# A Nanobody Against a Nocardia NIPSNAP Family Protein

An arginine on one of its helices marks the binding site of this target, a NIPSNAP family protein from an unclassified Nocardia (the sequence may be a single domain). The site extends across helices, a loop and a strand, mixing charged side chains with aromatic ones. The binder was a nanobody of 112 residues. Every structure and binding outcome here was computed, and none was measured.

Target sequence: MITCVVEYVIDPAEIDAFERFGRRWMDLVDRHGGTHHGYFLPSEGASDKAIALFSFASLSAYEQYRALFGVDPDFIEADRIRDESGCVLRYERTFMRPMLPDRDIN

Starting nanobody: EVQLVESGGGLVQAGGSLRLSCVASGIILRDDEMAWYRQPPGNERDWVATIYRSFTEYADSVKGRFTVSRDNAKNTLYLQMNSLEPEDTATYYCWDEDNHIWGQGTLVTVSS

Co-folded model of the target and the binder:
């Protein structure tokens, strides 16, 4: 299992667009072989930082997901929200080995 | 106007090497996330490799054989392909993730 950690620098004035983008992207990951762990948005401190985490069980699953970029209509629509609003100023992506708790979600 | 133009494709025998180039115009690639994709004949487009700053990532089928790199002075992305196999036959596309722009593709044919 690999976890993709995306660190965003966002435009705080476009937070509503970033939230719409994130909601779409969570659905896209879940429908295309991944597990999205959520978006973490500014609360206190820096107003322009956000983080997203999602995982794939295998490199093959990740590669199938990557193949859809720029060609799948739903991915293109989600990208349009991001691009037209300018809500994401830049990002960094890091792949990590997850160490997650075993406890049930209440 | 933003364009990505791939070149360097051609016919090569199995075990051979090719270097693909992707030259950008209308943008500066410097820190953009760039990727190579390929579409084998009659098949869907597959992800091959990604470069973002100093980070590189490869599809499992090309690890150790392909190397992605960039030359910011030439505004050019490269894909060095070694130990080519017939299964590597495809049209190779350059993709700029930041600007969402595809190149037109360059055909690589690997004969057995």
């Amino acid at each position: 299992m690999i976890t993709c950690v995306v660190e965003y620098v966002i435009d705080p004035a476009e937070i509503d667009a970033f939230e719409r983008f994130g909601r779409r992207w969570m659905d896209l990951v879940d429908r295309h072989g991944g597990t999205h762990h959520g978006y973490f948005l500014p609360s206190e401190g820096a107003s322009d930082k956000a983080i997203a985490l999602f995982s794939f069980a295998s490199l093959s699953a990740y590669e199938q997901y990557r193949a859809l970029f720029g060609v799948d209509p739903d991915f293109i629509e989600a990208d349009r929200i991001r691009d037209e609003s300018g809500c994401v100023l830049r990002y960094e992506r890091t792949f990590m080995r997850p160490m997650l708790p075993d406890r049930d979600i209440n | 106007e933003v364009q990505l133009v791939e070149s360097g494709g051609g016919l090569v025998q199995a075990g051979g090497s090719l270097r693909l180039s992707c030259v950008a115009s209308g943008i500066i690639l410097r820190d953009d996330e760039m990727a190579w994709y390929r579409q084998p004949p009659g098949n869907e487009r597959d992800w091959v490799a990604t470069i973002y700053r100093s980070f590189t990532e490869y599809a499992d089928s090309v690890k150790g054989r392909f190397t992605v790199s960039r030359d910011n002075a030439k505004n050019t992305l490269y894909l060095q392909m070694n130990s080519l196999e017939p299964e590597d036959t495809a049209t190779y596309y350059c993709w700029d993730e930041d600007n969402h722009i595809w190149g037109q593709g360059t055909l690589v044919t690997v004969s057995s």

Numbering runs sequentially along each chain, without an antibody scheme. At the start, that arginine, the target's R66, lay among the binder's E33, W47, T50 and E57. Each mutant was made from the best design so far, and its edits were carried forward only if it was predicted to bind better.

## 1. E33D

The binder's E33, in CDR1, formed salt bridges with the target's R66 and R93, and lay against its Y91 with a hydrogen bond. With E33D introduced, the predicted verdict was severe impairment. No reliable complex emerged. Aspartate keeps the charge but is one methylene shorter, and in these surroundings it may have lacked the reach.

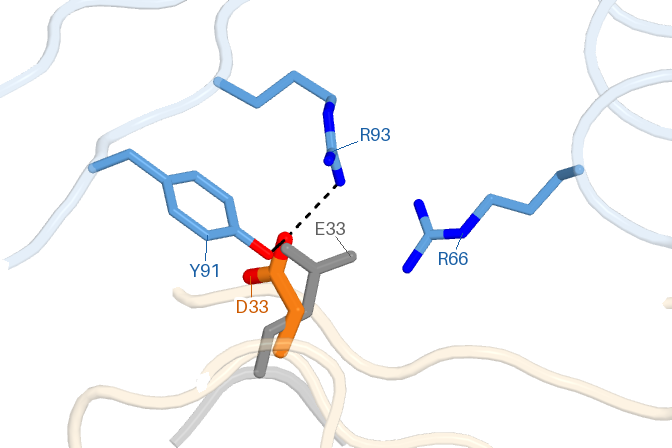
E33D near the target's R66, Y91 and R93, with the old side chain gray, the new one orange and target residues blue. In every panel, a dashed line is a polar contact in that particular model; the discussion ignores those that don't recur across predictions.

## 2. E57L

In CDR2, E57 paired with the target's R66, hydrogen-bonded to Y62, and touched Y62 and F95. Versus the starting design, the E57L variant was predicted to be about as good a binder. Leucine settled against the target's L59, Y62, E63 and R66, while the binder's Y37 moved its hydrogen bond from the backbone of R66 to that of F69. Nonpolar contact apparently made up for the lost salt bridge.

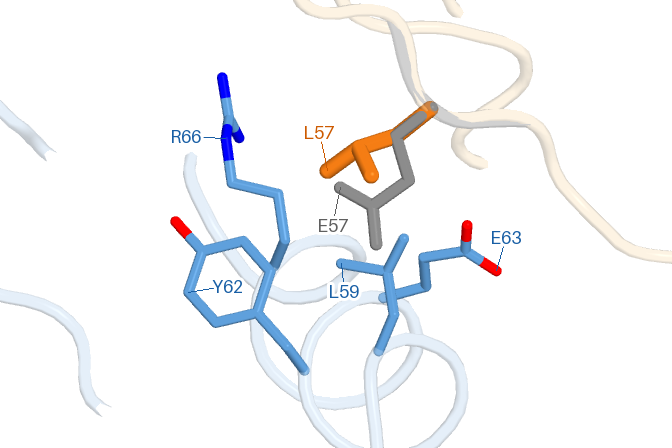
E57L beside the target's L59, Y62, E63 and R66, with the old binder laid onto the new pose.

## 3. E33G/Y52E/E97W

These edits replaced the arginine-binding E33; Y52 in CDR2, which met the target's Y91 and bonded to its backbone; and E97 in CDR3, which grazed the target's F69, R82 and Y91. Together they were predicted to disfavor binding strongly. The binder could not be placed with confidence. Losing the acid at 33 is a plausible cause, though not separable from the other edits.

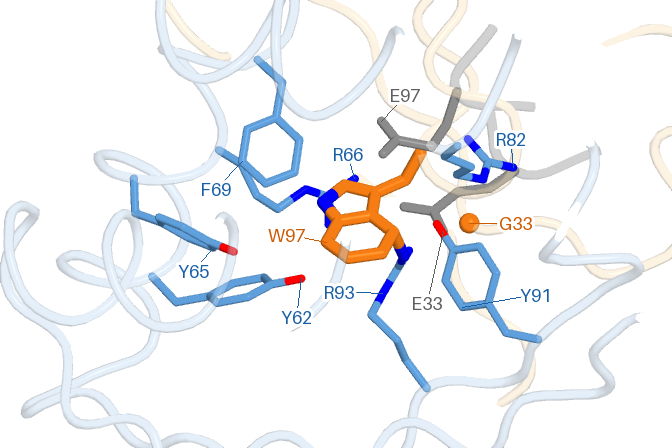
E97W and E33G, with target residues including R66, F69, R82, Y91 and R93.

## 4. D98P

D98, in CDR3, only brushed the target's Y91. Predicted binding with D98P held. Proline made similarly faint contact with the target's D83, suggesting that this position contributed little in the starting design.

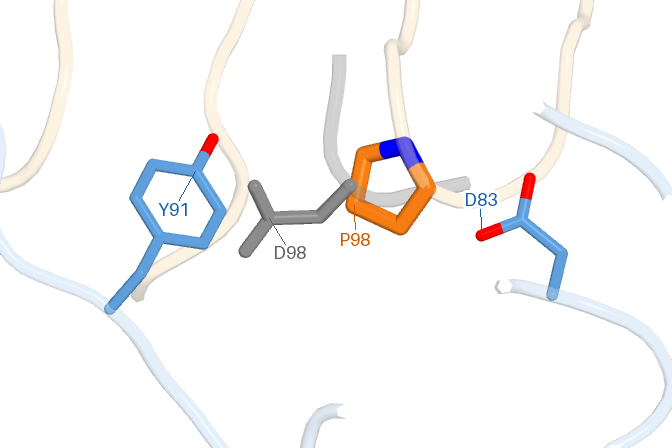
D98P near the target's D83 and Y91.

## 5. E97D

The binder's E97 lay at the fringe of the target's F69, R82 and Y91. In silico, the E97D variant's affinity was on par with the best design so far. Aspartate formed a salt bridge with the target's R82 but also approached its D79, so attraction and repulsion may have cancelled.

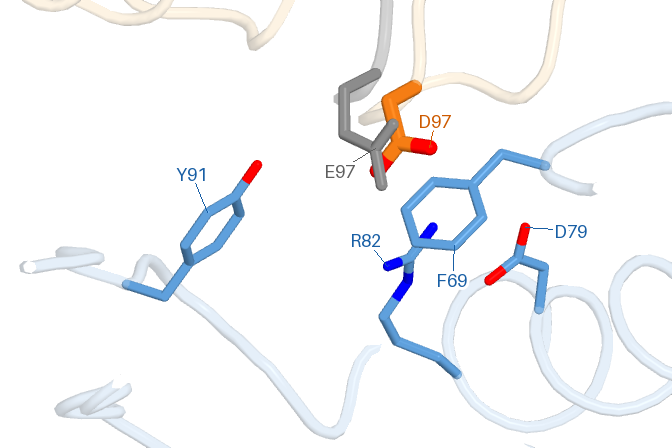
E97D among the target's F69, D79, R82 and Y91.

## 6. E33I/T50D/Y52V

Here E33 gave up its bridges to the target's R66 and R93, T50 in CDR2 its hydroxyl beside R66, and Y52 its ring against Y91. In this variant, modelled recognition of the target was far poorer. No dependable pose was found. The new acid at 50 seemingly could not make up for the polar and aromatic groups removed around it.

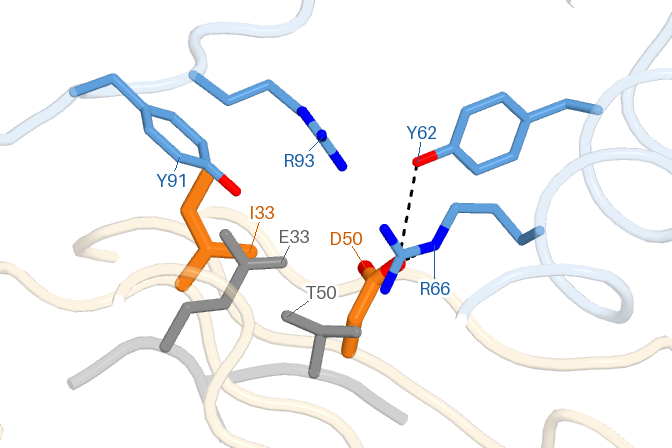
E33I and T50D near the target's Y62, R66, Y91 and R93.

## 7. A35E/Y52F/F55A

A35, in CDR1, had no steady target contact, Y52 bonded to the backbone of the target's Y91, and F55 in CDR2 rested against its F95. With all three edits, the predicted verdict was a large impairment. The binder's placement became uncertain. Crowding a charge into position 35, removing a hydroxyl and removing a ring could each have contributed.

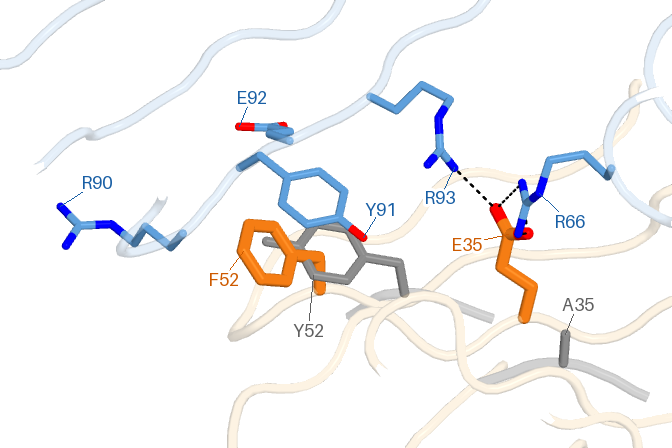
Y52F and A35E, with target residues including R66, Y91, E92 and R93.

## 8. E33D/T50N/E57L

All three original residues engaged the target's R66, E33 and E57 through salt bridges and T50 through a hydrogen bond. Versus the starting design, this variant was predicted to be the stronger binder, and it became the best design so far.

D33 bridged the target's R66 and R93, N50 lay against R66, and L57 covered L59, Y62 and E63. The binder's Y37 again bonded to the target's F69 backbone and touched V71. Alone, E33D had been very harmful and E57L neutral, so the new neighbors probably allowed a fit in which the shorter acid could serve.

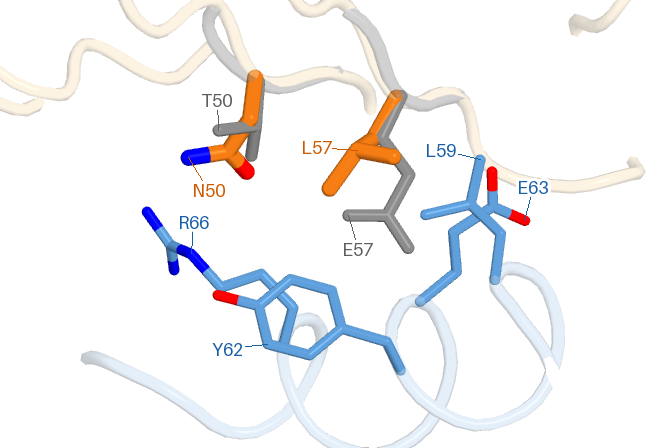
E57L and T50N by the target's L59, Y62, E63 and R66, with the old binder laid onto the new pose.

## 9. Y58I

Y58, in CDR2, made only glancing contact with the target's E63. Y58I was predicted to disfavor binding. Isoleucine's contact was equally faint, but the binder's D33 lost its bridge to the target's R66, and Y52 shifted from the R93 backbone toward Y62 and F95. The tyrosine may have helped position its neighbors.

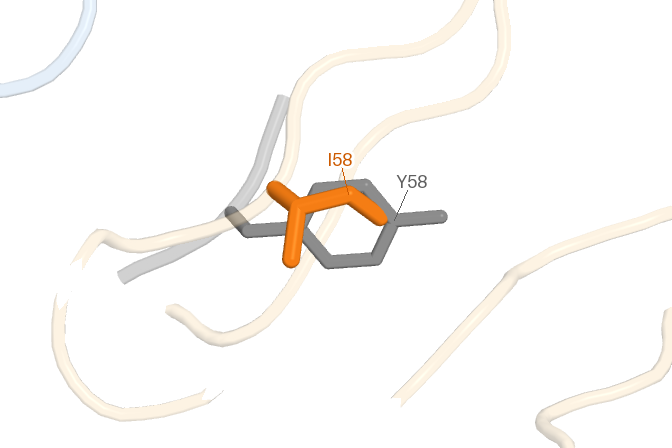
Y58I, with no target residue close enough to be drawn.

## 10. D33Y/R53Y/W95L

D33 paired with the target's R66 and R93, R53 in CDR2 paired with its E92, and W95 in CDR3 lay over its F69 and G70. Predicted binding with these edits worsened sharply. No credible complex remained. Charge pairing and a broad aromatic surface were removed at once, and either loss might have mattered.

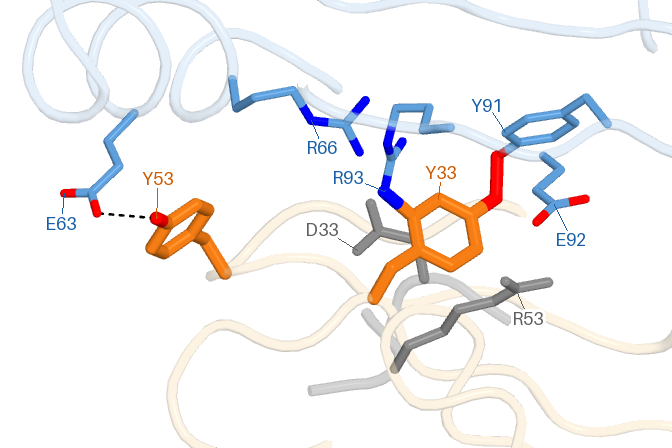
D33Y and R53Y near the target's E63, R66, Y91, E92 and R93.

## 11. Y52E/F55I/H100N

Y52 now lay along the target's R93 and bonded to its backbone, F55 touched F95, and H100 in CDR3 hydrogen-bonded to D79, R82 and D83. In silico, this variant's affinity roughly matched the best design so far. E52 bridged the target's R66 and R93, I55 touched L59 and F95, and N100 kept only the bond to D83. New charge pairing may have offset the lost hydrogen bonds.

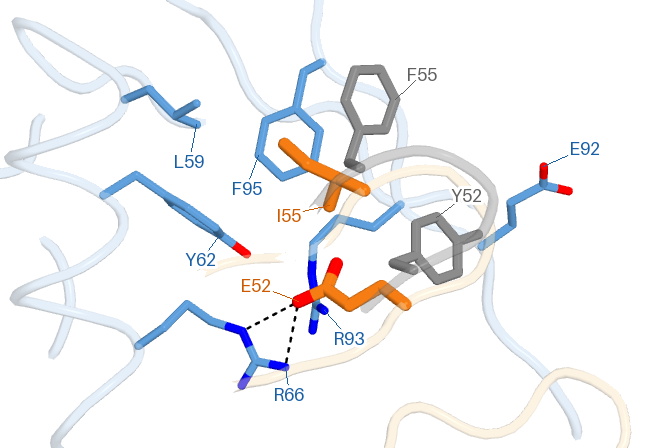
Y52E and F55I, with target residues including L59, R66, R93 and F95.

## 12. Y52E/F55W/D98S

Y52 and F55 contacted the target's R93 and F95, while D98, in this design, touched and hydrogen-bonded to its Y91. Modelled recognition of the target was poorer in this variant. E52 bridged only R93, W55 stayed against F95, and S98 scarcely reached R82 or Y91. Since Y52E was tolerated in the previous mutant, the bulkier ring or the weakened Y91 contact is the likelier cause.

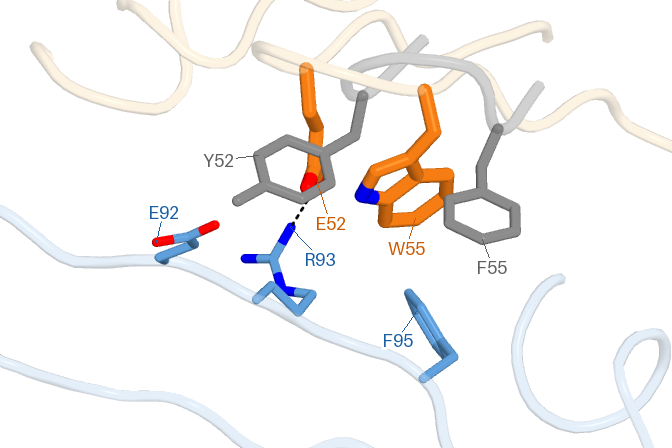
Y52E and F55W near the target's E92, R93 and F95.

## 13. N50Q/F55M/E97M

N50 touched the target's R66 and F55 its F95, while E97 now bridged R66 and R93 and also contacted F69 and R82. With these edits, the predicted verdict was heavy impairment. No trustworthy pose resulted. Methionine cannot replace an acid between arginines, although lengthening residue 50 or losing the ring at 55 may also have hurt.

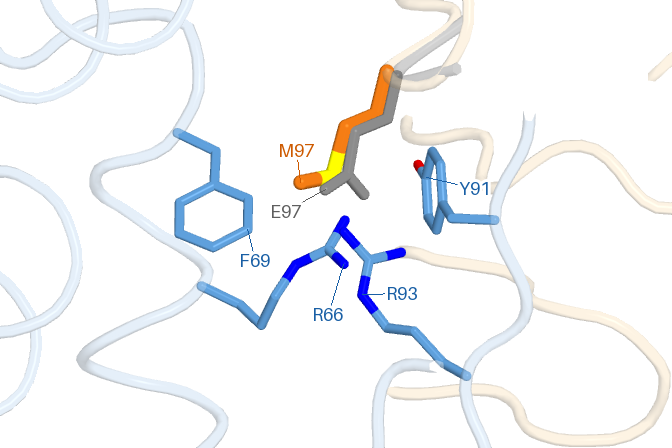
E97M among the target's R66, F69, Y91 and R93.

## 14. N50T

This edit restored the original threonine where N50 lay against the target's R66. Versus the best design so far, the variant was predicted to be the weaker binder. The pose shifted: T50 bonded to the target's E63, and the binder's Y37 lost its hold on F69 and V71. This isolated a benefit of asparagine alongside D33 and L57, probably in keeping the binder seated over R66.

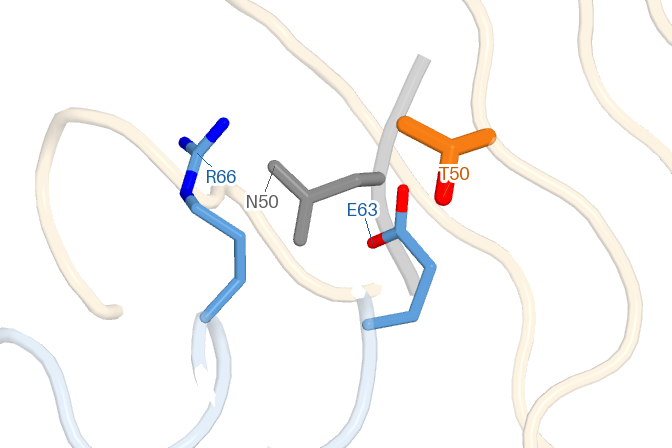
N50T beside the target's E63 and R66.

## 15. D98E

The binder's D98 lay against the target's Y91 and hydrogen-bonded to it. D98E was predicted to favor binding and was carried forward. Glutamate still touched Y91, and its backbone bonded to the target's R82, although the binder's E97 lost its bridge to R93. The gain may have come from how CDR3 sat, since the new bond did not involve the longer side chain.

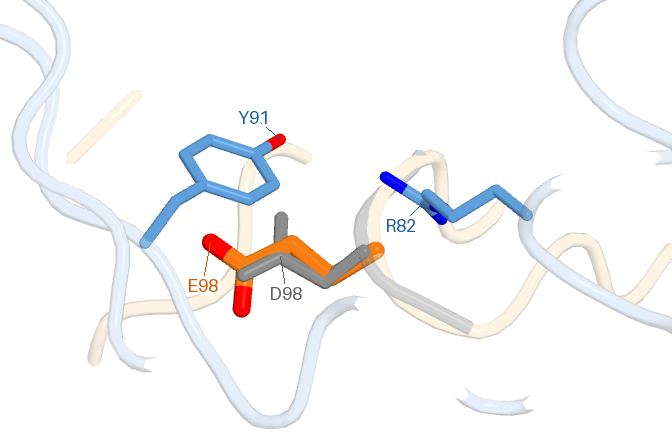
D98E near the target's R82 and Y91.

## 16. E98P

The new E98 touched the target's Y91 and bonded through its backbone to R82. Predicted binding with E98P improved, and the proline was kept. Both contacts survived. The binder's E97 left the target's R66 and F69 to pair with R82 and bond to Y91, despite nearing D79.

Proline may have stiffened the loop in a useful shape. It had been neutral in mutant 4, where it scarcely met the target, so its value seems to have depended on the earlier edits.

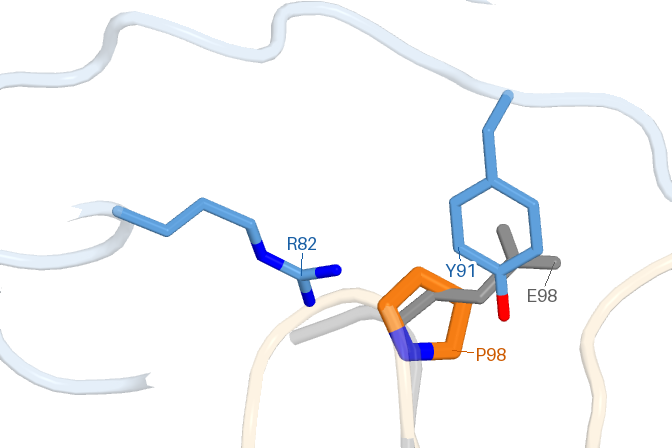
E98P near the target's R82 and Y91.

## 17. R53K/L57M/N99S

R53 paired with the target's E92, L57 touched its L59, Y62 and E63, and N99 in CDR3 had no steady contact. In silico, this variant's affinity improved over the best design so far, and all three edits were retained. K53 kept the salt bridge, M57 lay against Y62 and E63, and S99 made no lasting contact. These contacts do not explain the gain, and no single edit can be credited.

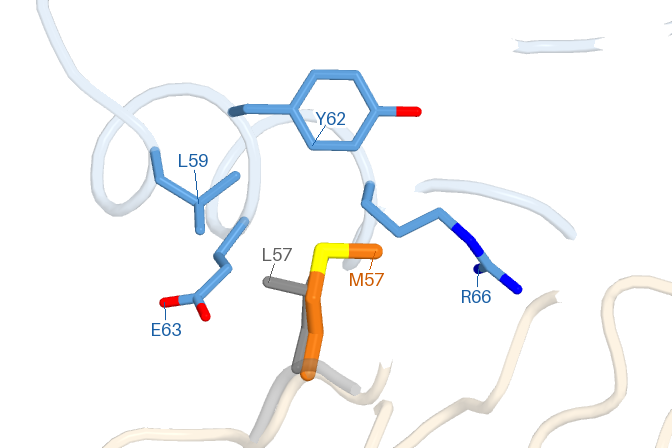
L57M beside the target's L59, Y62, E63 and R66.

## 18. N50Y

The binder's N50 still rested against the target's R66. In the N50Y variant, modelled recognition of the target was much poorer. Tyrosine also touched R66, but the binder's Y37 traded its hydrogen bonds to R66 and the F69 backbone for one to the G70 backbone. Despite new polar contacts from the binder's D33 and E97, the ring was probably too bulky for this spot.

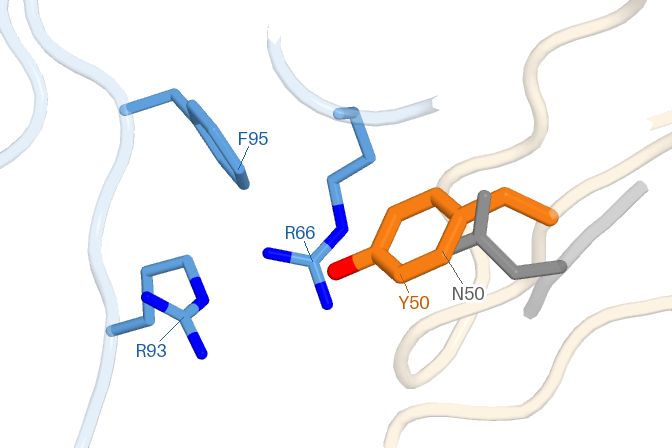
N50Y near the target's R66, R93 and F95.

## What the target wants from a binder

The best design overall was mutant 17, which differed from the start by E33D/T50N/R53K/E57M/D98P/N99S. It was predicted to bind far better, with a confidently modelled interface.

Final nanobody: EVQLVESGGGLVQAGGSLRLSCVASGIILRDDDMAWYRQPPGNERDWVANIYKSFTMYADSVKGRFTVSRDNAKNTLYLQMNSLEPEDTATYYCWDEPSHIWGQGTLVTVSS

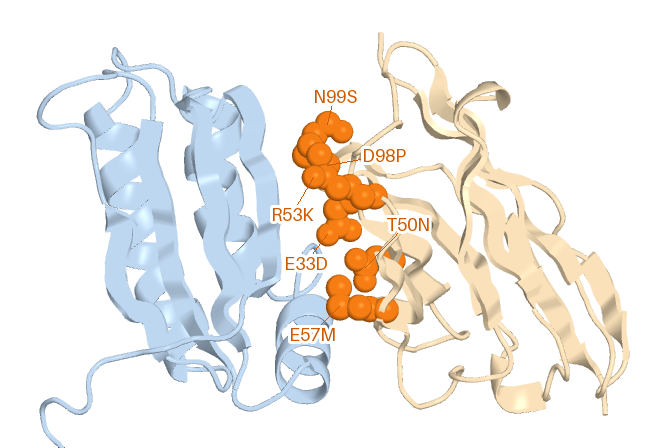
The final complex, with the target pale blue, the binder pale orange and side chains that differ from the start as orange spheres.

The predictions favored an acid at binder position 33, facing the target's R66 and R93, with a compact asparagine at 50. Aspartate served at 33 only in the company of edits at 50 and 57. Position 57 accepted leucine or methionine against the target's Y62 and E63, position 55 supplied a hydrophobic contact with F95, and a base at 53 met E92.

In CDR3, the favored arrangement set E97 and P98 against the target's R82 and Y91, with H100 bonding to D79, R82 and D83. The binder's Y37, W95 and W102 covered the target's F69–V71 loop, and its W47 lay along the R66 helix, though none of these aromatics was tested alone.

The predictions argued against tyrosine or a return to threonine at 50, and against isoleucine at the seemingly peripheral position 58. Every mutant that removed the acid at 33 also fared very badly, though always alongside other edits. Above all, they favored fitting the side chains around the target's R66 as a group.